Biochemist: The target is profilin from Rhabditida: MSGWNAYIDNLMSSSDGIKKAAIIGYPDASVWAHSEGAALFNVIEPELKKFASLFDNINAVPSTGADLEGIHYIVPRIDENLIFGKKDKSGFFAAKTKSVILIAIYEGENAVGSEVRSAVEKLAEYLTDSGY

The starting nanobody is: QVQLQESGGGLVQAGGSLRLSCTTSGFKGMYFIDSWFRQAPGEEREFVGAIFLAGDRTDYADSVKGRFTISRDNAKNTFYLQMNSLKTEDTAVYYCAKGESNKGYRSESEYEYWGQGTQVTVSS

In silico complex, binder last:
């Protein structure tokens, strides 16, 4: 618990485009950490449970899209444990490890999205190697 | 830009203690690992120990286990190496580094940014 906010800080600092970030448990969607203040992650609990369940059948997600903070994102791309959502110039990357899902919501063009994907994937790899 | 600066080195008698500090600035993002290395004359730089971002995990070279402890003060952007029960073979220049990789953190080749080093001399 004490170090989990540090991971949020690392995500938020890795790209100026990241506006919000959260780490939730998988599969229970319990919130382990989230961004604060103006970057406060504001997501309703039933929505988070539905979001976490997307990883149970990730290949179906492009056909349904994803909802975060009451906003509907199209999902043009997935990877083994990664969901990319997009709405106008906003988007998210979410990556699942064994124990958690990392979520970063960003604003910006494709170059910003690439930075955010890299940050989320690096943290997911680090947590996986640490046993999460 | 990114900077690391070691301090706290010096001359100490065997059996004594020293505490090294590494102050950092300019790092953004995915630097999960704070590490110490050391280099004796004519030797390659060798891993001493590392502390991971959460602070709940550390790793040390066998030669220093039980004698050296790494700690961190995130508010000061500083991490430390507490060296106890010093031996003459601990004499070296000590370097701090920050790394991104959970897999290769024991290898100096996995680190891009280093401090300038601080000399520790342990007399018998």
């Amino acid at each position: 618990m004490s170090g989990w906010n540090a991971y949020i800080d690392n995500l938020m600092s890795s790209s100026d485009g990241i506006k919000k970030a959260a780490i939730i448990g998988y599969p229970d969607a319990s919130v382990w950490a989230h961004s604060e203040g103006a970057a406060l992650f504001n997501v309703i609990e039933p929505e988070l449970k539905k979001f976490a369940s997307l990883f149970d059948n990730i290949n179906a997600v492009p056909s349904t899209g994803a909802d975060l903070e009451g906003i509907h994102y199209i999902v043009p791309r997935i990877d083994e444990n990664l969901i990319f959502g997009k709405k106008d110039k906003s988007g998210f990357f979410a990556a699942k490890t064994k124990s958690v899902i990392l979520i970063a919501i960003y604003e910006g063009e494709n170059a910003v999205g690439s930075e955010v994907r890299s940050a989320v994937e690096k943290l997911a790899e680090y947590l996986t190697d640490s046993g999460y | 830009q990114v900077q690391l600066q070691e301090s706290g080195g010096g001359l100490v008698q065997a059996g004594g203690s020293l505490r090294l500090s590494c102050t950092t600035s300019g790092f953004k993002g995915m630097y999960f690992i704070d590490s110490w290395f050391r280099q004796a004359p004519g030797e390659e730089r060798e891993f001493v120990g590392a502390i991971f971002l959460a602070g709940d995990r550390t790793d040390y070279a066998d030669s220093v286990k039980g004698r050296f402890t790494i700690s961190r003060d995130n508010a000061k952007n500083t991490f430390y190496l507490q060296m106890n029960s010093l031996k003459t073979e601990d004499t070296a220049v000590y370097y701090c580094a920050k790394g991104e990789s959970n897999k290769g953190y024991r290898s100096e080749s996995e680190y891009e940014y280093w401090g300038q080093g601080t000399q520790v001399t342990v007399s018998s």

Structural biologist: All the structures and binding effects discussed here are computed predictions, not measurements.

Biochemist: Numbering each chain sequentially, how does the candidate with binder mutations K28H and F32Y fare?

Structural biologist: It underperforms in silico, so the starting design remains the parent, our running best. In the parent's CDR1, K28 grazes target S13, while F32 rests against target K122, L123 and Y126. A hydroxyl may suit that largely nonpolar spot poorly, but the candidate has no reliable pose to show it.

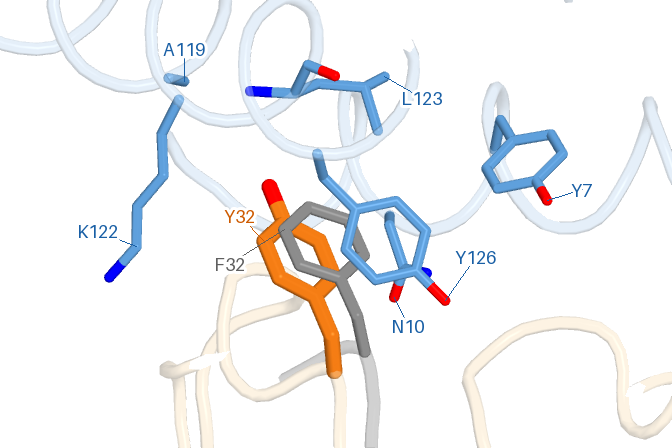
F32Y, with the old side chain gray, the new one orange, and target Y7, N10, A119, K122, L123 and Y126 blue. Here and below, any dashes link polar atoms that lie close in one sampled model; the description keeps to bonds found in a majority of the models.

Biochemist: What about F32M with F52L?

Structural biologist: That pair is predicted to destabilize the complex. Both binder phenylalanines touch target Y126 in the parent. The replacements stay hydrophobic, so the flat rings may matter, though the new contacts are uncertain.

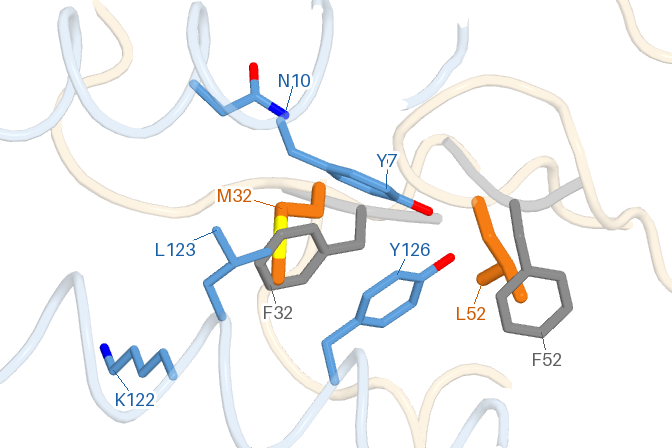
F32M and F52L beside target Y7, N10, K122, L123 and Y126.

Biochemist: And F52Y with L53D, both in CDR2?

Structural biologist: This candidate underperforms in silico. The parent's L53 lies against target A6, Y7 and N10, and its backbone hydrogen-bonds to target Y126. Burying a charge there is plausibly costly, but without a dependable pose I cannot separate that from the added hydroxyl at 52.

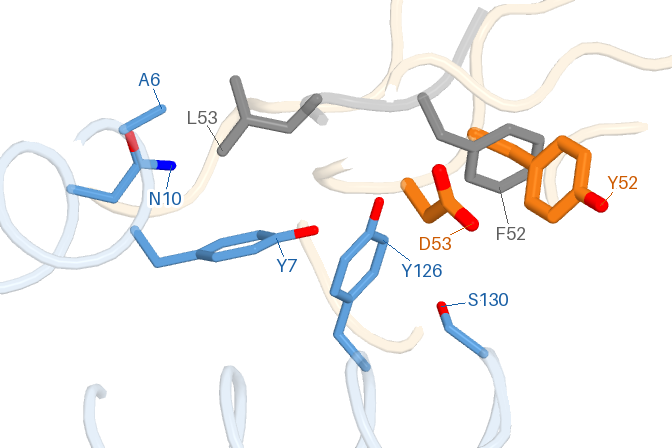
L53D and F52Y laid onto the parent's pose, with target A6, Y7, N10, Y126 and S130.

Biochemist: What do K28Q and F52M do?

Structural biologist: They are predicted to destabilize the complex greatly. They remove a positive charge near target S13 and a ring against target Y126. Where the replacements sit is unresolved, so the contacts don't explain the size of the loss.

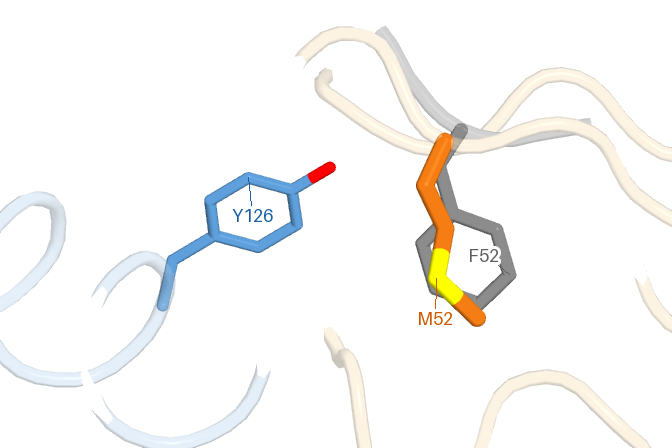
F52M next to target Y126.

Biochemist: How about M30F with D56K?

Structural biologist: In silico, it underperforms by a wide margin. The parent's M30, in CDR1, nestles among target N10, L11, A119, K122 and L123, while D56 only brushes target Y132. A rigid ring may crowd those helical residues, although the charge reversal could contribute and the binding geometry is unclear.

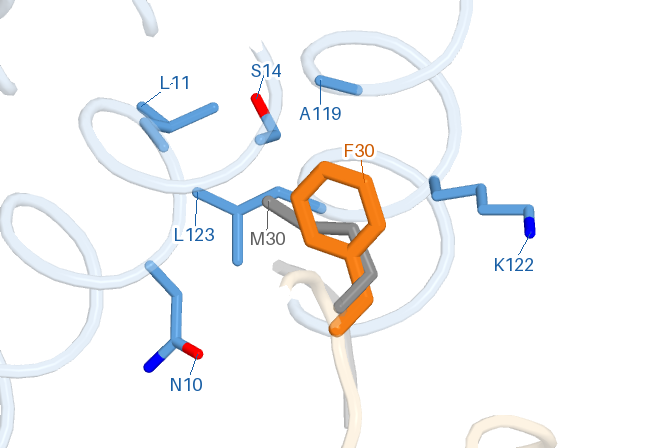
M30F among target N10, L11, S14, A119, K122 and L123.

Biochemist: And M30L with N102G?

Structural biologist: The candidate underperforms the parent in silico. Binder N102, in CDR3, contacts target Y126 and D129 and hydrogen-bonds to target S130. Glycine gives up that side chain, and leucine adds a branch at 30. Either might hurt, and neither can be placed reliably.

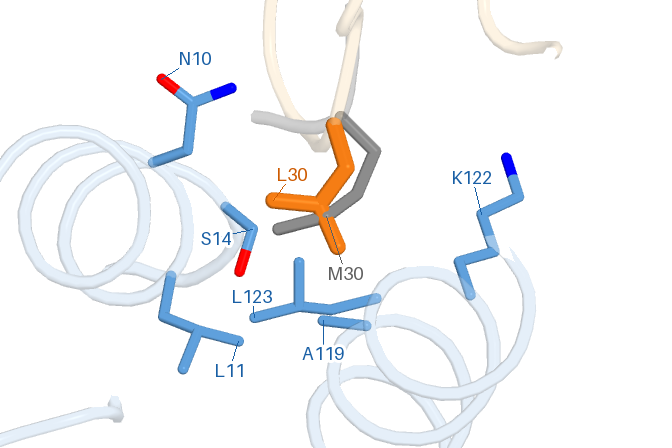
M30L with target N10, L11, S14, A119, K122 and L123.

Biochemist: What happens with M30Y and F32W?

Structural biologist: They are predicted to destabilize the complex severely. The original residues both lean on target K122 and L123, so enlarging them together may overfill a shared space. No trustworthy pose confirms that.

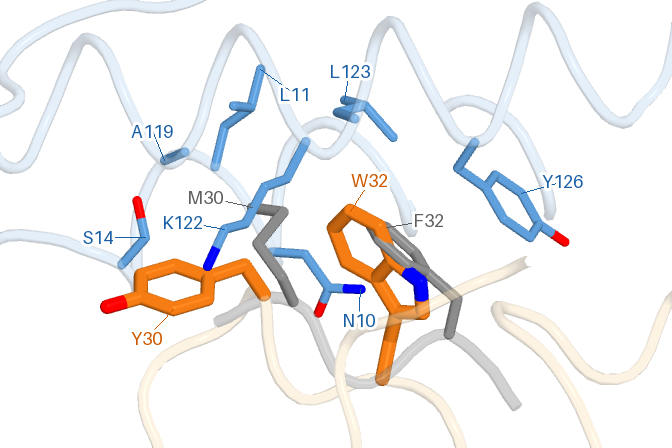
M30Y and F32W near target residues including N10, K122, L123 and Y126.

Biochemist: What about E100S and N102L in CDR3?

Structural biologist: This candidate outperforms in silico and becomes the parent. Binder E100's salt bridge to target K122 gives way to a hydrogen bond from serine. Binder L102 loses the hydrogen bond to target S130 but lies against Y126, D129 and S130, while binder F52 loses contact with Y126. Leucine may cover that helix face better, though the mutations' effects are not separated.

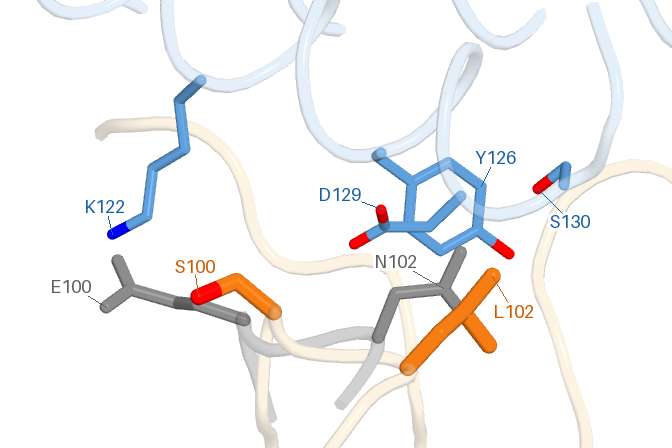
N102L and E100S with target K122, Y126, D129 and S130.

Biochemist: On that parent, what do S101R and K103R do?

Structural biologist: They are predicted to stabilize the complex, and both carry forward. Binder S101 has no persistent contact, whereas R101 forms a salt bridge with target E125. R103 keeps the lysine's contact with target D129 and adds a salt bridge to it. Binder S100 loses its hydrogen bond to target K122, but pairing long, positive side chains with these acids seems to outweigh that.

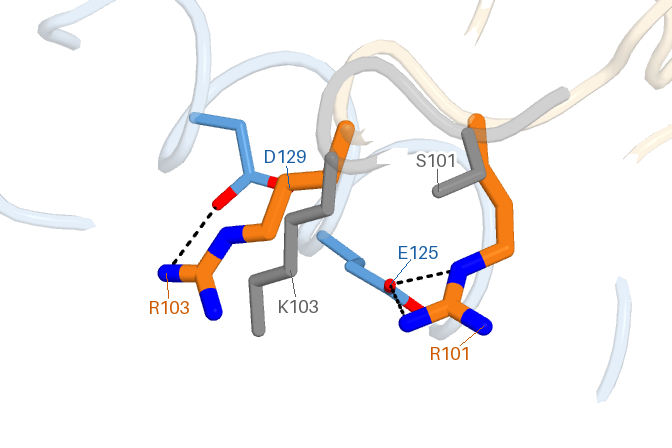
K103R and S101R with target E125 and D129.

Biochemist: How does G29T with I33Y compare?

Structural biologist: It underperforms heavily in silico, so the parent stands. The backbone of binder G29 hydrogen-bonds to target N10, and I33 touches target Y126. Threonine could restrict the loop and tyrosine could crowd its neighbours, but their placement is uncertain.

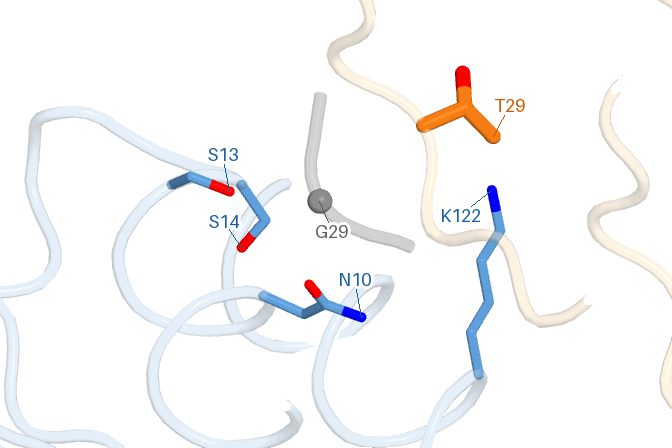
G29T laid onto the parent's pose, with target N10, S13, S14 and K122.

Biochemist: And M30I with R103K?

Structural biologist: These are predicted to destabilize the complex sharply. In this parent, M30 touches target N10, L11, S14, A119 and K122, and R103 pairs with target D129. No convincing pose emerges. Lysine at 103 is compatible with the earlier parents' poses, which casts some suspicion on the branched isoleucine.

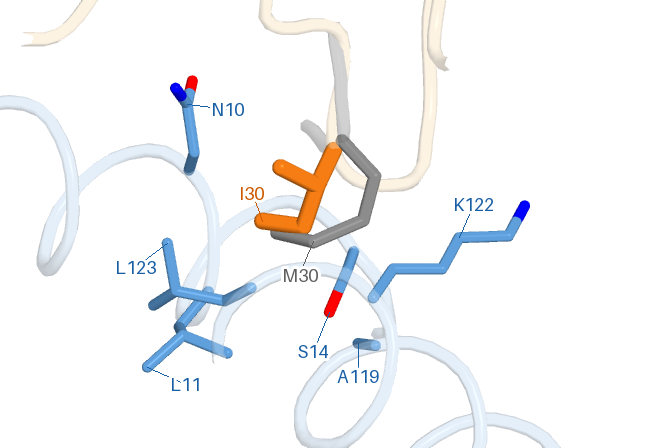
M30I amid target N10, L11, S14, A119, K122 and L123.

Biochemist: What of F32G with R101K?

Structural biologist: That candidate greatly underperforms in silico. Glycine removes the ring that here meets target Y7, N10, L123 and Y126, probably leaving a gap. Lysine keeps the charge at 101 but may not reproduce arginine's bridge to target E125. The new arrangement is too uncertain to tell.

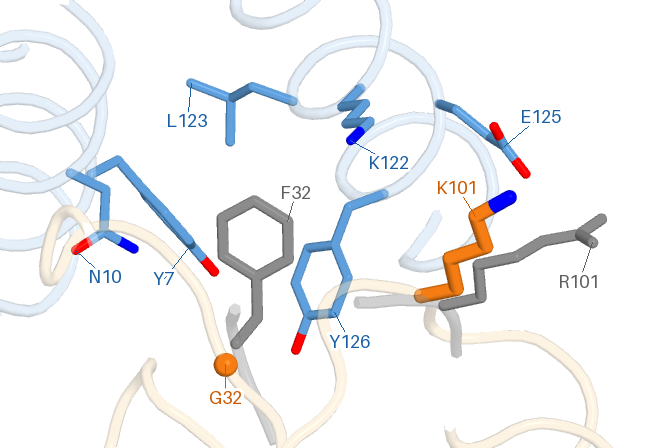
F32G and R101K laid onto the parent's pose, with target Y7, N10, K122, L123, E125 and Y126.

Biochemist: How do G29H and M30V fare?

Structural biologist: Together they are predicted to destabilize the complex. Binder H29 loses glycine's backbone hydrogen bond to target N10 and finds no lasting partner. Of methionine's contacts, V30 keeps only target A119. Binder L53 gains contact with target N10, apparently too little to compensate.

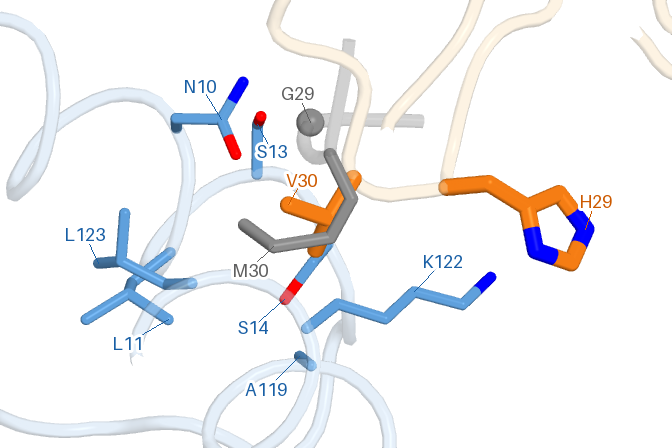
M30V and G29H with target N10, L11, S13, S14, A119, K122 and L123.

Biochemist: And M30G with G55E?

Structural biologist: It outperforms by a wide margin in silico and becomes the parent. Methionine's side-chain contacts go, but the G30 backbone hydrogen-bonds to target N10 and K122. Binder K28 gains a salt bridge to target E115, and G29 makes a backbone-to-backbone hydrogen bond with target S13. Binder L53 picks up target N10, while F32 loses target Y7.

Binder E55 merely skims target Y132, where glycine has no stable contact. I therefore suspect that glycine at 30 lets CDR1 settle against the helices, though no candidate isolates that mutation.

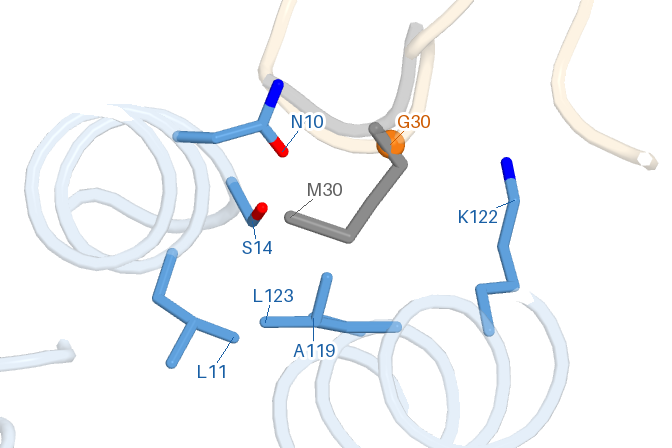
M30G beside target N10, L11, S14, A119, K122 and L123.

Biochemist: What do E55Y and D56N change?

Structural biologist: The candidate roughly ties with the parent in silico, and neither mutation is kept. Binder Y55 rests on target G3 instead of glancing off Y132, and position 56 has no steady partner before or after. This edge of CDR2 appears to contribute little.

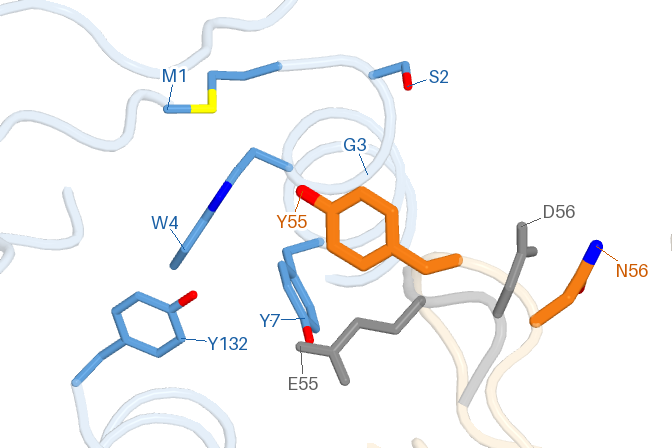
E55Y and D56N near target M1, S2, G3, W4, Y7 and Y132.

Biochemist: What about F32Y with D56Y?

Structural biologist: The pair is predicted to destabilize the complex greatly. The parent's F32 sits against target N10, K122, L123 and Y126, while D56 makes no lasting contact. Neither tyrosine can be placed with confidence. Both candidates containing F32Y lose ground, suggesting that the hydroxyl fits poorly, although each carries another mutation.

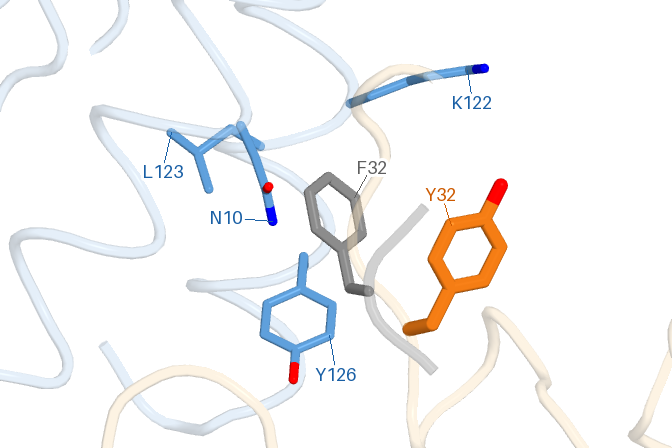
F32Y with target N10, K122, L123 and Y126.

Biochemist: Which design ranks highest overall?

Structural biologist: The one carrying M30G, G55E, E100S, S101R, N102L and K103R, which far outperforms the start in silico and has a confidently predicted interface.

Its sequence is: QVQLQESGGGLVQAGGSLRLSCTTSGFKGGYFIDSWFRQAPGEEREFVGAIFLAEDRTDYADSVKGRFTISRDNAKNTFYLQMNSLKTEDTAVYYCAKGSRLRGYRSESEYEYWGQGTQVTVSS

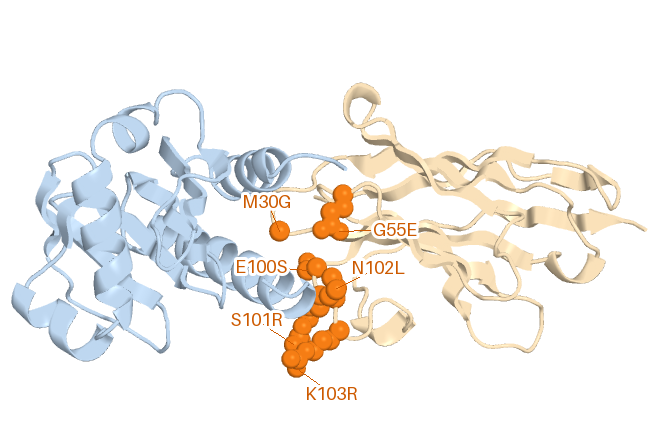
The final complex, with the target pale blue, the binder pale orange and side chains that differ from the start as orange spheres.

Biochemist: So what does this target want from a binder?

Structural biologist: The predictions favor a CDR1 with glycines at 29 and 30, whose backbone, through Y31, hydrogen-bonds to target N10, S13 and K122. They favor a hydrophobic centre, with binder F32, I33 and L102 around target Y126, and binder L53 and A54 against target Y7. Around it they favor positive side chains: binder K28, R101 and R103 pair with target E115, E125 and D129, respectively.

They disfavor larger residues at 29, branched or aromatic ones at 30, replacing F32, and aspartate at 53. Every candidate that replaces F52 also loses ground, although that contact is absent from the final interface. Because the mutations come in pairs, each single-position preference remains an inference.